# Mutating a minibinder against an Enterobacterales DNA-binding protein

The target is a DNA-binding protein from Enterobacterales, or possibly one domain of it.

Target sequence: MNIKERMTRKEAAAYIGVSPATMATWACTGLVTIPYYRAGAKKVIYMKSDLDAYIDSTRTLQAPPRNMKKKVN

Starting binder sequence: SADDRVLRENLAIFVDYNFGDVFSKRQQDALVDRLAKAFGPRMRPEQFTDAGIAAFMRRNLREIYRIAKGVARELPN

Predicted structure:
Amino acid sequence: MNIKERMTRKEAAAYIGVSPATMATWACTGLVTIPYYRAGAKKVIYMKSDLDAYIDSTRTLQAPPRNMKKKVN
Amino acid sequence: SADDRVLRENLAIFVDYNFGDVFSKRQQDALVDRLAKAFGPRMRPEQFTDAGIAAFMRRNLREIYRIAKGVARELPN
Repeated sequence: MNIKERMTRKEAAAYIGVSPATMATWACTGLVTIPYYRAGAKKVIYMKSDLDAYIDSTRTLQAPPRNMKKKVN
Repeated sequence: SADDRVLRENLAIFVDYNFGDVFSKRQQDALVDRLAKAFGPRMRPEQFTDAGIAAFMRRNLREIYRIAKGVARELPN
């Protein structure tokens, strides 16, 4: 069982490699939409699975690396 | 002015809702002040609502990001 499935915004920001201010700005502007839950007035919770999906989506949206050469096999 | 007070009151609600889990009260107050000074002259009073503030912020993401990071750097928790 993965006990650390739920993350505060500070924890989620560290997990994906951005500042907490960036995540708060994304949430309030809609620039980057990662699902979250409000657990009370000031508590925001992200699910690890949604953060992982975000990370995977950035990989699928990028152009292929220009400097990669075809590997000899 | 009355318009400035309304703007700051609504910015405080906006900042608390969106940054309250990551900024201390001191940082939130600083963010409200900087946002009001930076954007108040550029917004019409009709936009001093939650929806108007949010729309204006979406149009100015890079500047808001810069302001919020400046608060965090200059006023650490």

Every structure and binding outcome described here comes from computation, and none from experiment.

1. The first mutation, L61P, is predicted to be strongly stabilizing for binding compared with the starting design. In helix 4 of the binder, L61 rests against target T29 and L31, and proline keeps both partners, while binder V22 loses its contact with target K10. Proline's compact, nonpolar ring suits a patch formed by a threonine and a leucine, but the contacts do not explain so large a gain. This variant becomes the running best.

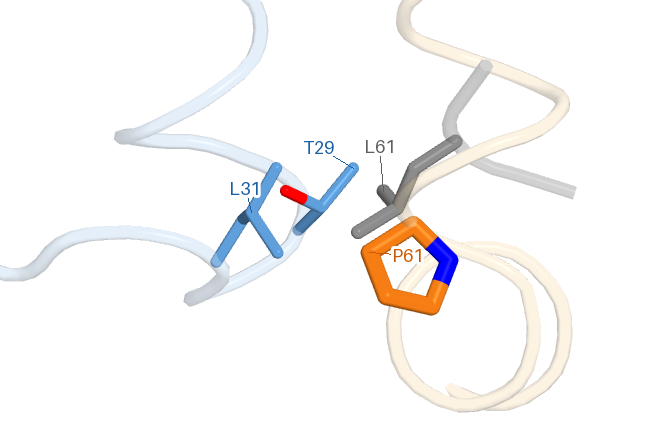
Close-up of L61P with target T29 and L31, showing the old side chain in gray, the new one in orange and the target's residues in blue. In every panel, a dashed line is a polar contact in that particular model; the text follows the consensus of the predictions, so the two can differ.

2. The K69E variant's modelled grip on the target is tighter than that of the running best. In helix 4, the binder's lysine only grazes target S19 and T22. Glutamate forms hydrogen bonds to both, and also to the backbone of T22. A carboxylate can accept hydrogen bonds from hydroxyl and backbone NH groups, whereas a charged lysine can only donate them, which probably accounts for the better match. K69E is carried forward with L61P.

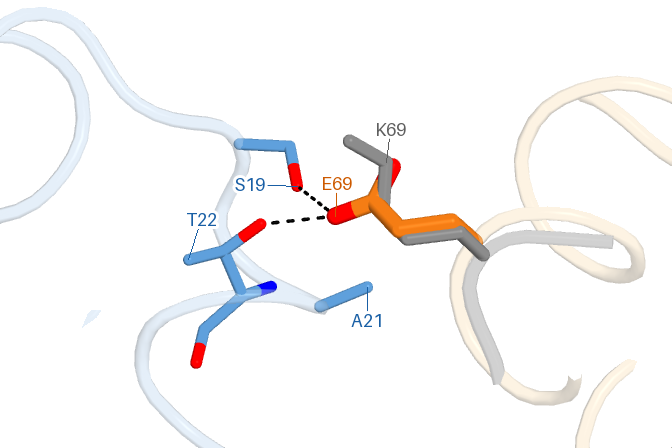
Close-up of K69E with target S19, A21 and T22.

3. In the D16I variant, predicted recognition of the target is about the same. Binder D16, in helix 1, lies against target K42 and forms a salt bridge with it. Isoleucine stays in contact but gives up the charge pairing. The salt bridge therefore seems to contribute little, as is common where water competes for both charges. The running best keeps D16.

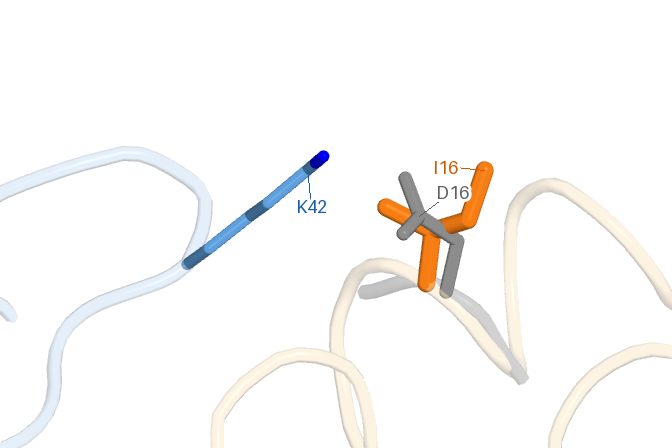
Close-up of D16I with target K42.

4. Under F19D+V22I, the computed affinity moves sharply downward. In the running best, F19 of helix 1 sits against target A24, T25 and C28, and V22 in the following loop meets target R9 and P20. The variant cannot be placed reliably on the target, so its new contacts are unknown. Putting a charge where an aromatic ring covers a largely nonpolar patch is a plausible cause, although the effect of V22I cannot be separated from it. Neither mutation is kept.

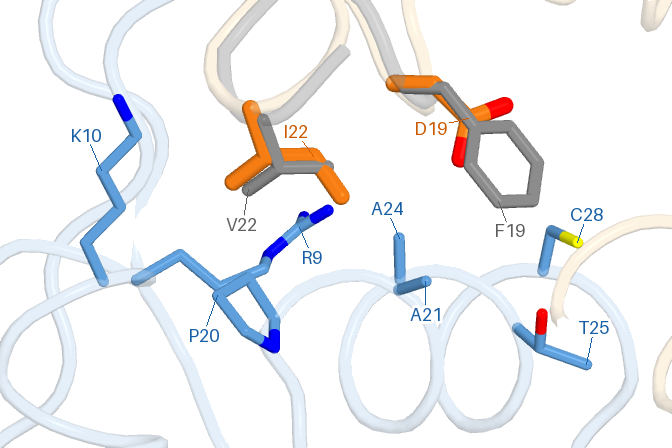
Close-up of F19D+V22I with target residues including R9, P20, A24, T25 and C28.

5. Introducing D21L into the binder greatly lowers its predicted affinity. The binder's loop residue D21 contacts target R9 and forms a salt bridge with it. Leucine has no charge to offer the arginine and lies against target K42 and K43 instead. Nearby, binder Y17 gains a contact with target A41 but loses its backbone hydrogen bond to target R38. The new packing apparently fails to replace the lost polar interactions, and D21 stays.

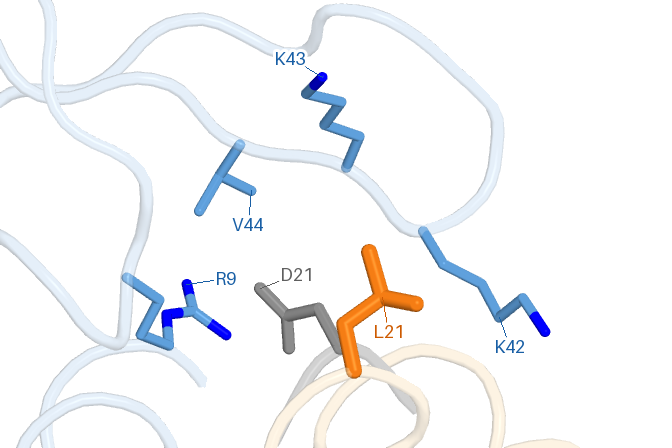
Close-up of D21L with target R9, K42, K43 and V44.

6. With R62I+A68L, interaction with the target is expected to be strongly disfavored. Both positions lie in helix 4 of the binder. R62 brushes target L31, while its isoleucine replacement has no consistent target contact. At position 68, alanine and leucine alike only skim target A21 and T25. These small differences in contact do not explain the size of the loss, and neither mutation can be singled out. The running best is unchanged.

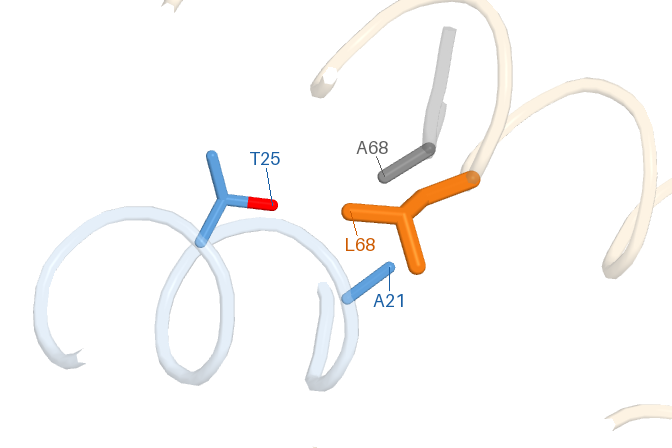
Close-up of A68L with target A21 and T25.

7. The mutation D21E is predicted to be destabilizing for binding. Glutamate preserves the negative charge in the binder's loop, yet it loses the contact and salt bridge with target R9. It settles against target K43 and forms a hydrogen bond to the backbone of target V44. Read alongside round 5, this suggests that charge alone is insufficient, and that the shorter aspartate puts its carboxylate where the arginine can use it. D21 is retained.

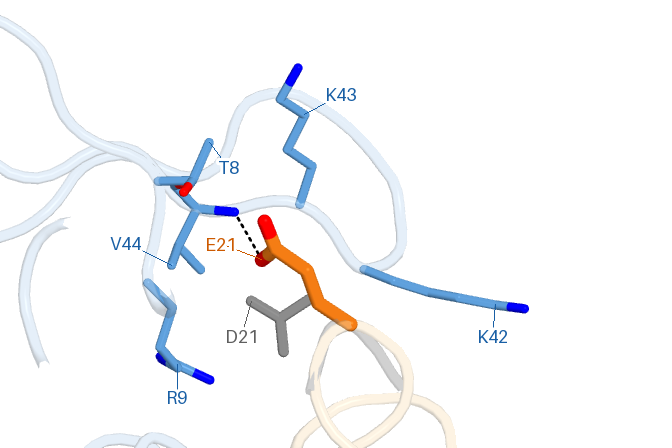
Close-up of D21E with target T8, R9, K42, K43 and V44.

8. The D21T+R58K variant has a looser computed grip than the running best. Threonine in the binder's loop leaves target R9 for target K42 and K43, and binder Y17 picks up a contact with target A41. In helix 3, lysine at position 58 touches target T29 just as arginine does. The missing salt bridge fits the earlier results at position 21, though R58K may share responsibility. Both mutations are set aside.

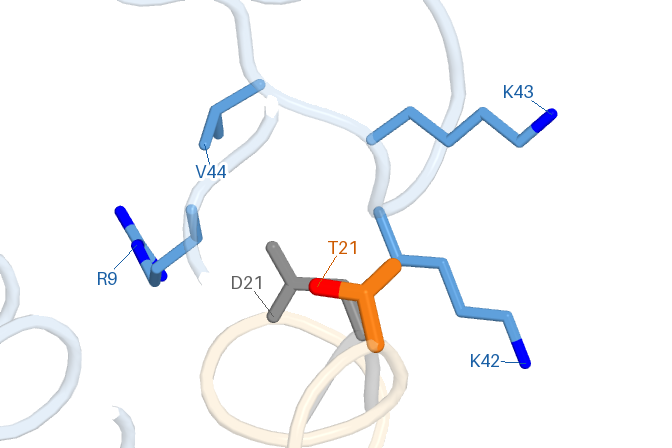
Close-up of D21T with target R9, K42, K43 and V44.

9. In the D21E+V22N variant, recognition of the target is modelled as poorer. Binder E21 again lies against target K43 with no salt bridge to target R9. Next door, binder V22 contacts target R9 and P20, whereas the more polar asparagine keeps only P20. Both loop positions thus let go of the arginine. Since D21E is unfavorable by itself, this round says little about the separate cost of V22N. The running best keeps its loop.

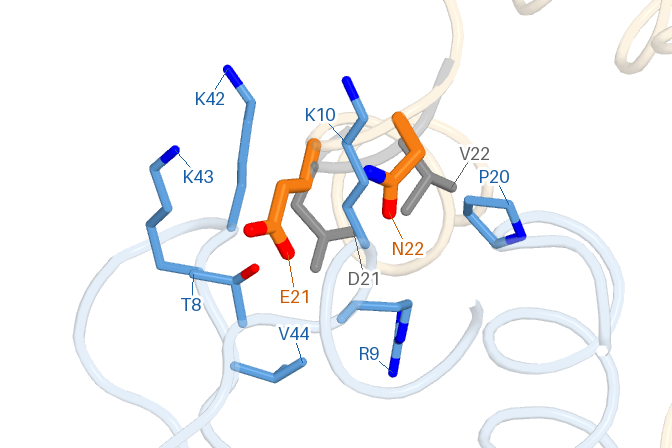
Close-up of D21E+V22N with target residues including R9, P20 and K43.

10. Under P61A, the predicted affinity hardly moves. Alanine in helix 4 meets the same target residues as proline, T29 and L31, although binder I64 loses its contact with target T25. Proline and alanine perform alike, and proline does far better than leucine, so a reasonable inference is that this position benefits from a small side chain more than from proline's special backbone geometry. P61 remains in the running best.

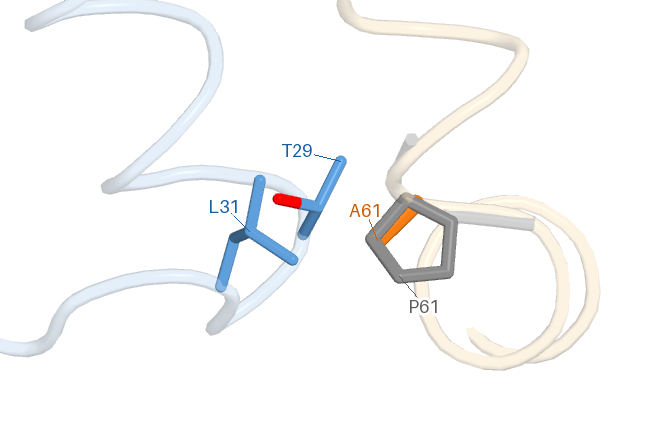
Close-up of P61A with target T29 and L31.

11. Introducing F19M lowers the binder's computed affinity. Methionine in helix 1 still reaches target A24, T25 and C28, but binder I64 no longer touches target T25. That contact also disappears in round 10 without a clear penalty, so it is unlikely to be the whole explanation. More probably, a flexible chain covers this patch less well than a broad, rigid ring does. F19 is kept.

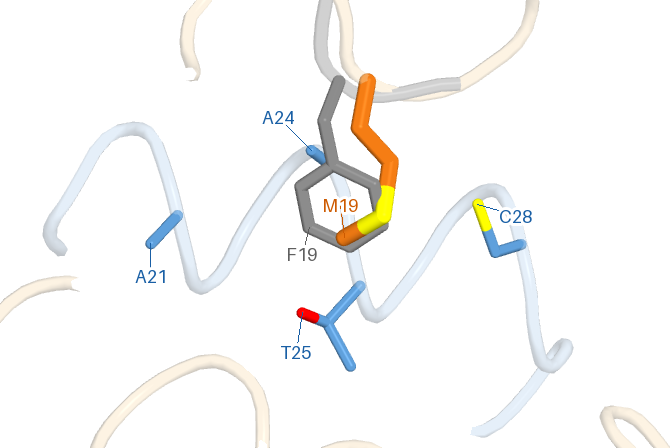
Close-up of F19M with target A21, A24, T25 and C28.

12. With Y17F+F19H, the modelled interaction is heavily disfavored. Both mutations are in helix 1 of the binder. Phenylalanine at position 17 retains tyrosine's packing and backbone hydrogen bond with target R38, but lacks the hydroxyl for the side-chain hydrogen bond. Histidine at position 19 still touches target A24 and gains a hydrogen bond to target T25, while losing the packing against T25 and C28. Either the missing hydroxyl or the more polar ring could be costly, and neither mutation is carried forward.

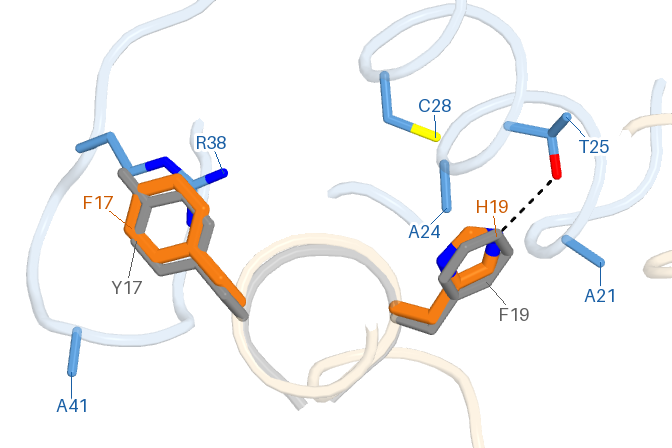
Close-up of Y17F+F19H with target residues including A24, T25, C28 and R38.

13. The pair D50V+Y65L is predicted to be stabilizing for binding. Binder position 50, in helix 3, has no consistent target contact as either aspartate or valine. In helix 4, leucine at position 65 takes over tyrosine's contacts with target T22 and T25, while binder E69 loses its hydrogen bond to the backbone of T22. Leucine may fit the threonine methyl groups more comfortably, or valine may act indirectly, but the contacts do not settle the cause. Both mutations join L61P and K69E in the running best.

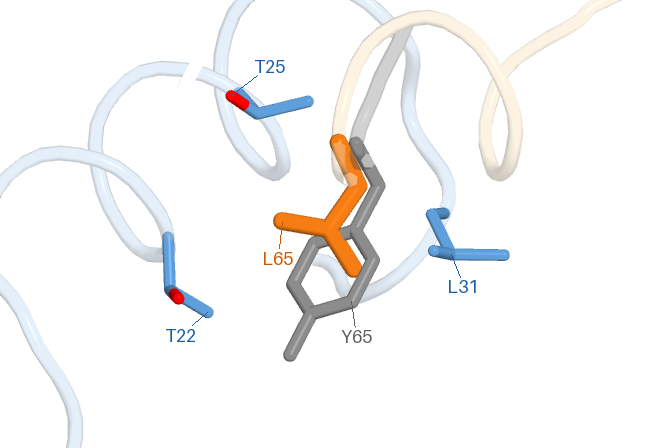
Close-up of Y65L with target T22, T25 and L31.

14. The M57L variant's predicted grip is about as tight as that of the new running best. In helix 3 of the binder, both methionine and leucine make only glancing contact with target T29. Exchanging similarly sized hydrophobic residues at the margin of an interface presumably changes little of what the target encounters. M57 stays.

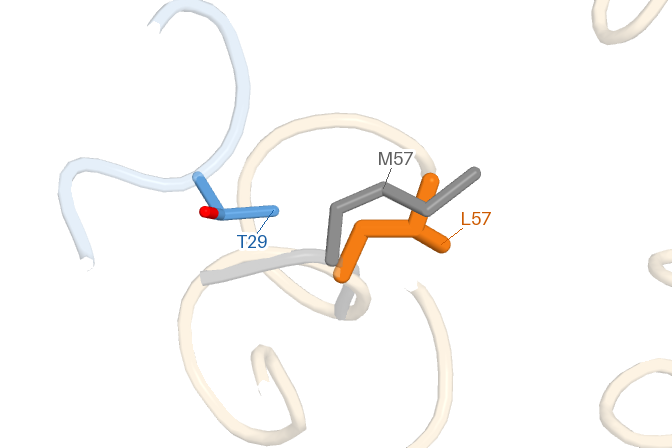
Close-up of M57L with target T29.

15. In the D16T variant, computed recognition of the target is essentially intact. Threonine in helix 1 loses the salt bridge to target K42 and scarcely reaches that lysine at all. This extends the lesson of round 3, since even close packing at binder position 16 appears dispensable. With no clear gain, the running best is unchanged.

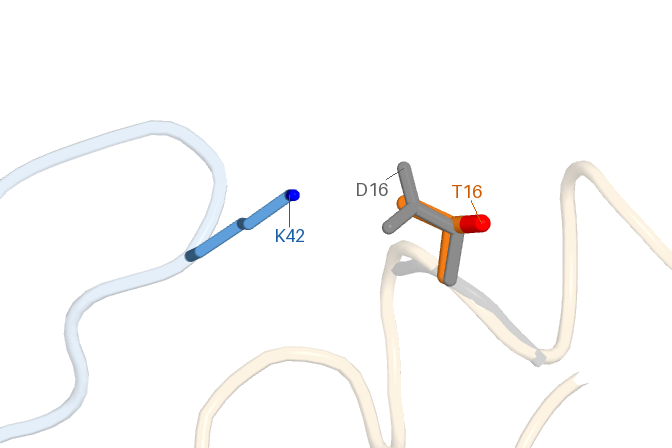
Close-up of D16T with target K42.

16. Under R59K+R62E, the expected affinity stays roughly level. Binder position 59, in helix 3, makes no lasting target contact before or after. In the current running best, R62 of helix 4 leans on target L31, and glutamate barely reaches it. Tolerance of this charge reversal suggests that the arginine is not essential. It also makes A68L a suspect in round 6, although isoleucine at position 62 could bring problems of its own. Neither mutation is adopted.

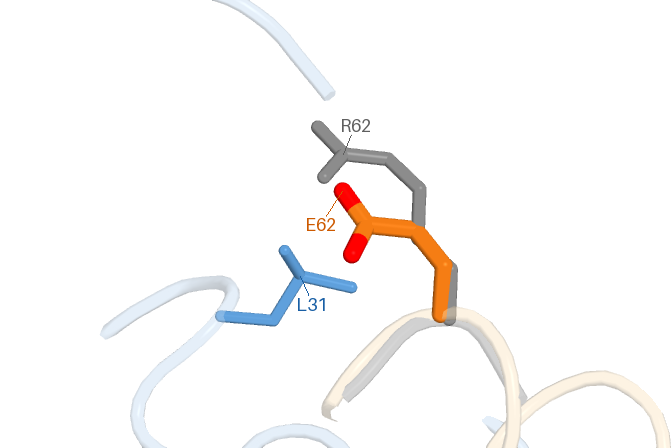
Close-up of R62E with target L31.

17. Introducing D16Y keeps the binder's predicted affinity about where it is. Tyrosine in helix 1 lies against target K42 without aspartate's salt bridge. Around it, binder G20 gains a backbone hydrogen bond to target K42, and binder D21 also comes into contact with that lysine. Binder Y17 gains a contact with target A41 but loses its side-chain hydrogen bond to target R38. These gains and losses may offset one another, and the running best keeps D16.

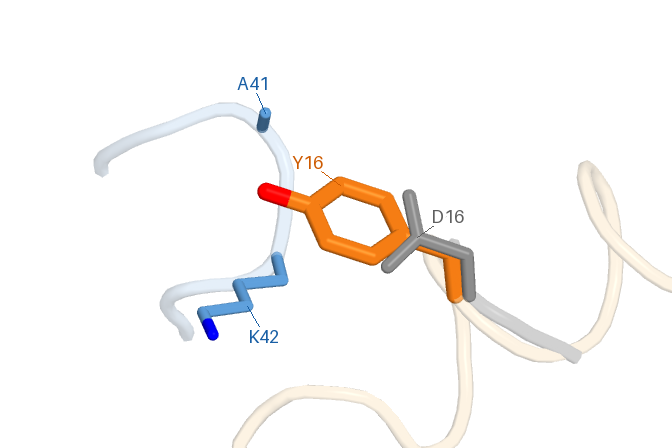
Close-up of D16Y with target A41 and K42.

18. With D21V+P61W, interaction with the target is predicted to be strongly disfavored. In the running best, loop residue D21 pairs with target R9, and P61 of helix 4 sits against target T29 and L31. No trustworthy arrangement of the complex emerges for the variant, so its contacts cannot be read. Valine cannot form the salt bridge, and tryptophan adds bulk where small residues seem preferred, so either or both could be responsible. Both are discarded.

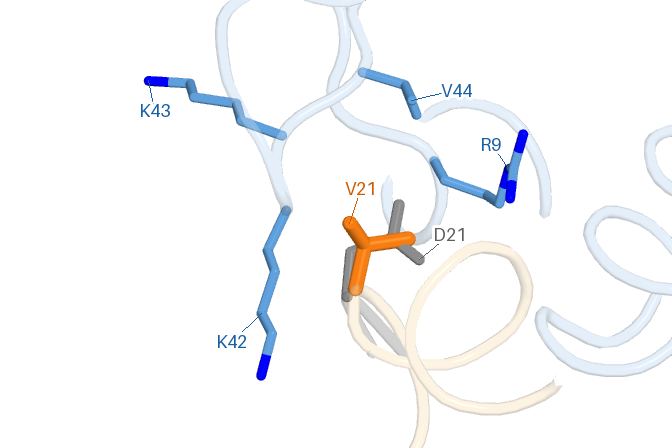
Close-up of D21V with target R9, K42, K43 and V44.

The best design overall is the one from round 13, carrying D50V+L61P+Y65L+K69E. It is predicted to bind far better than the starting design, and its interface is modelled with confidence.

Final binder sequence: SADDRVLRENLAIFVDYNFGDVFSKRQQDALVDRLAKAFGPRMRPEQFTVAGIAAFMRRNPREILRIAEGVARELPN

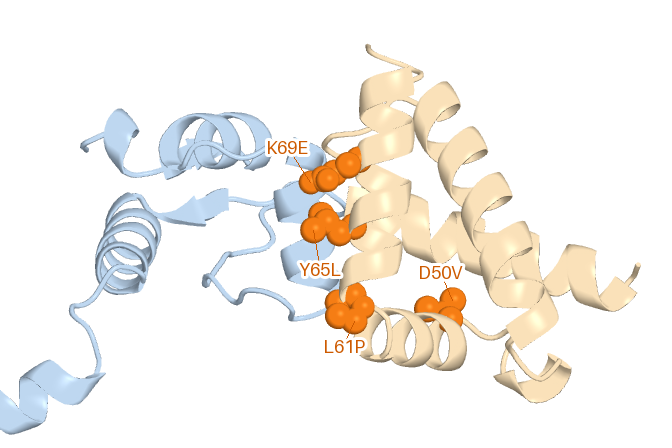
The whole final complex, with the target in pale blue, the binder in pale orange and the side chains that differ from the start as orange spheres.

On helix 1 and the following loop of the binder, the predictions favor a nonpolar aromatic ring at position 19, covering target A24, T25 and C28, and aspartate at position 21, paired with target R9. Every variant that replaces D21 fares worse, even when the charge is preserved. Binder Y17 packs and forms hydrogen bonds with target R38, and binder V22 meets target R9 and P20. Both are sensible to keep, although neither is mutated alone. Binder F14, N18 and F23 add contacts whose importance is untested.

On helix 4, the predictions favor a compact residue, proline or alanine, at position 61 against target T29 and L31, and a hydrogen-bond acceptor such as glutamate at position 69 near target T22. Leucine at position 65 covers target T22 and T25, but its predicted benefit is seen only together with D50V. Binder I64, and R58 from helix 3, add packing around target T29.

Binder position 16 accepts varied side chains despite its salt bridge, and M57L and R59K+R62E make little predicted difference. The changes to avoid are replacing D21, trading the ring of F19 for a flexible chain, and adding bulk at position 61. Polar or charged residues at position 19 and the combination R62I+A68L also look unfavorable, though that evidence comes only from paired mutations.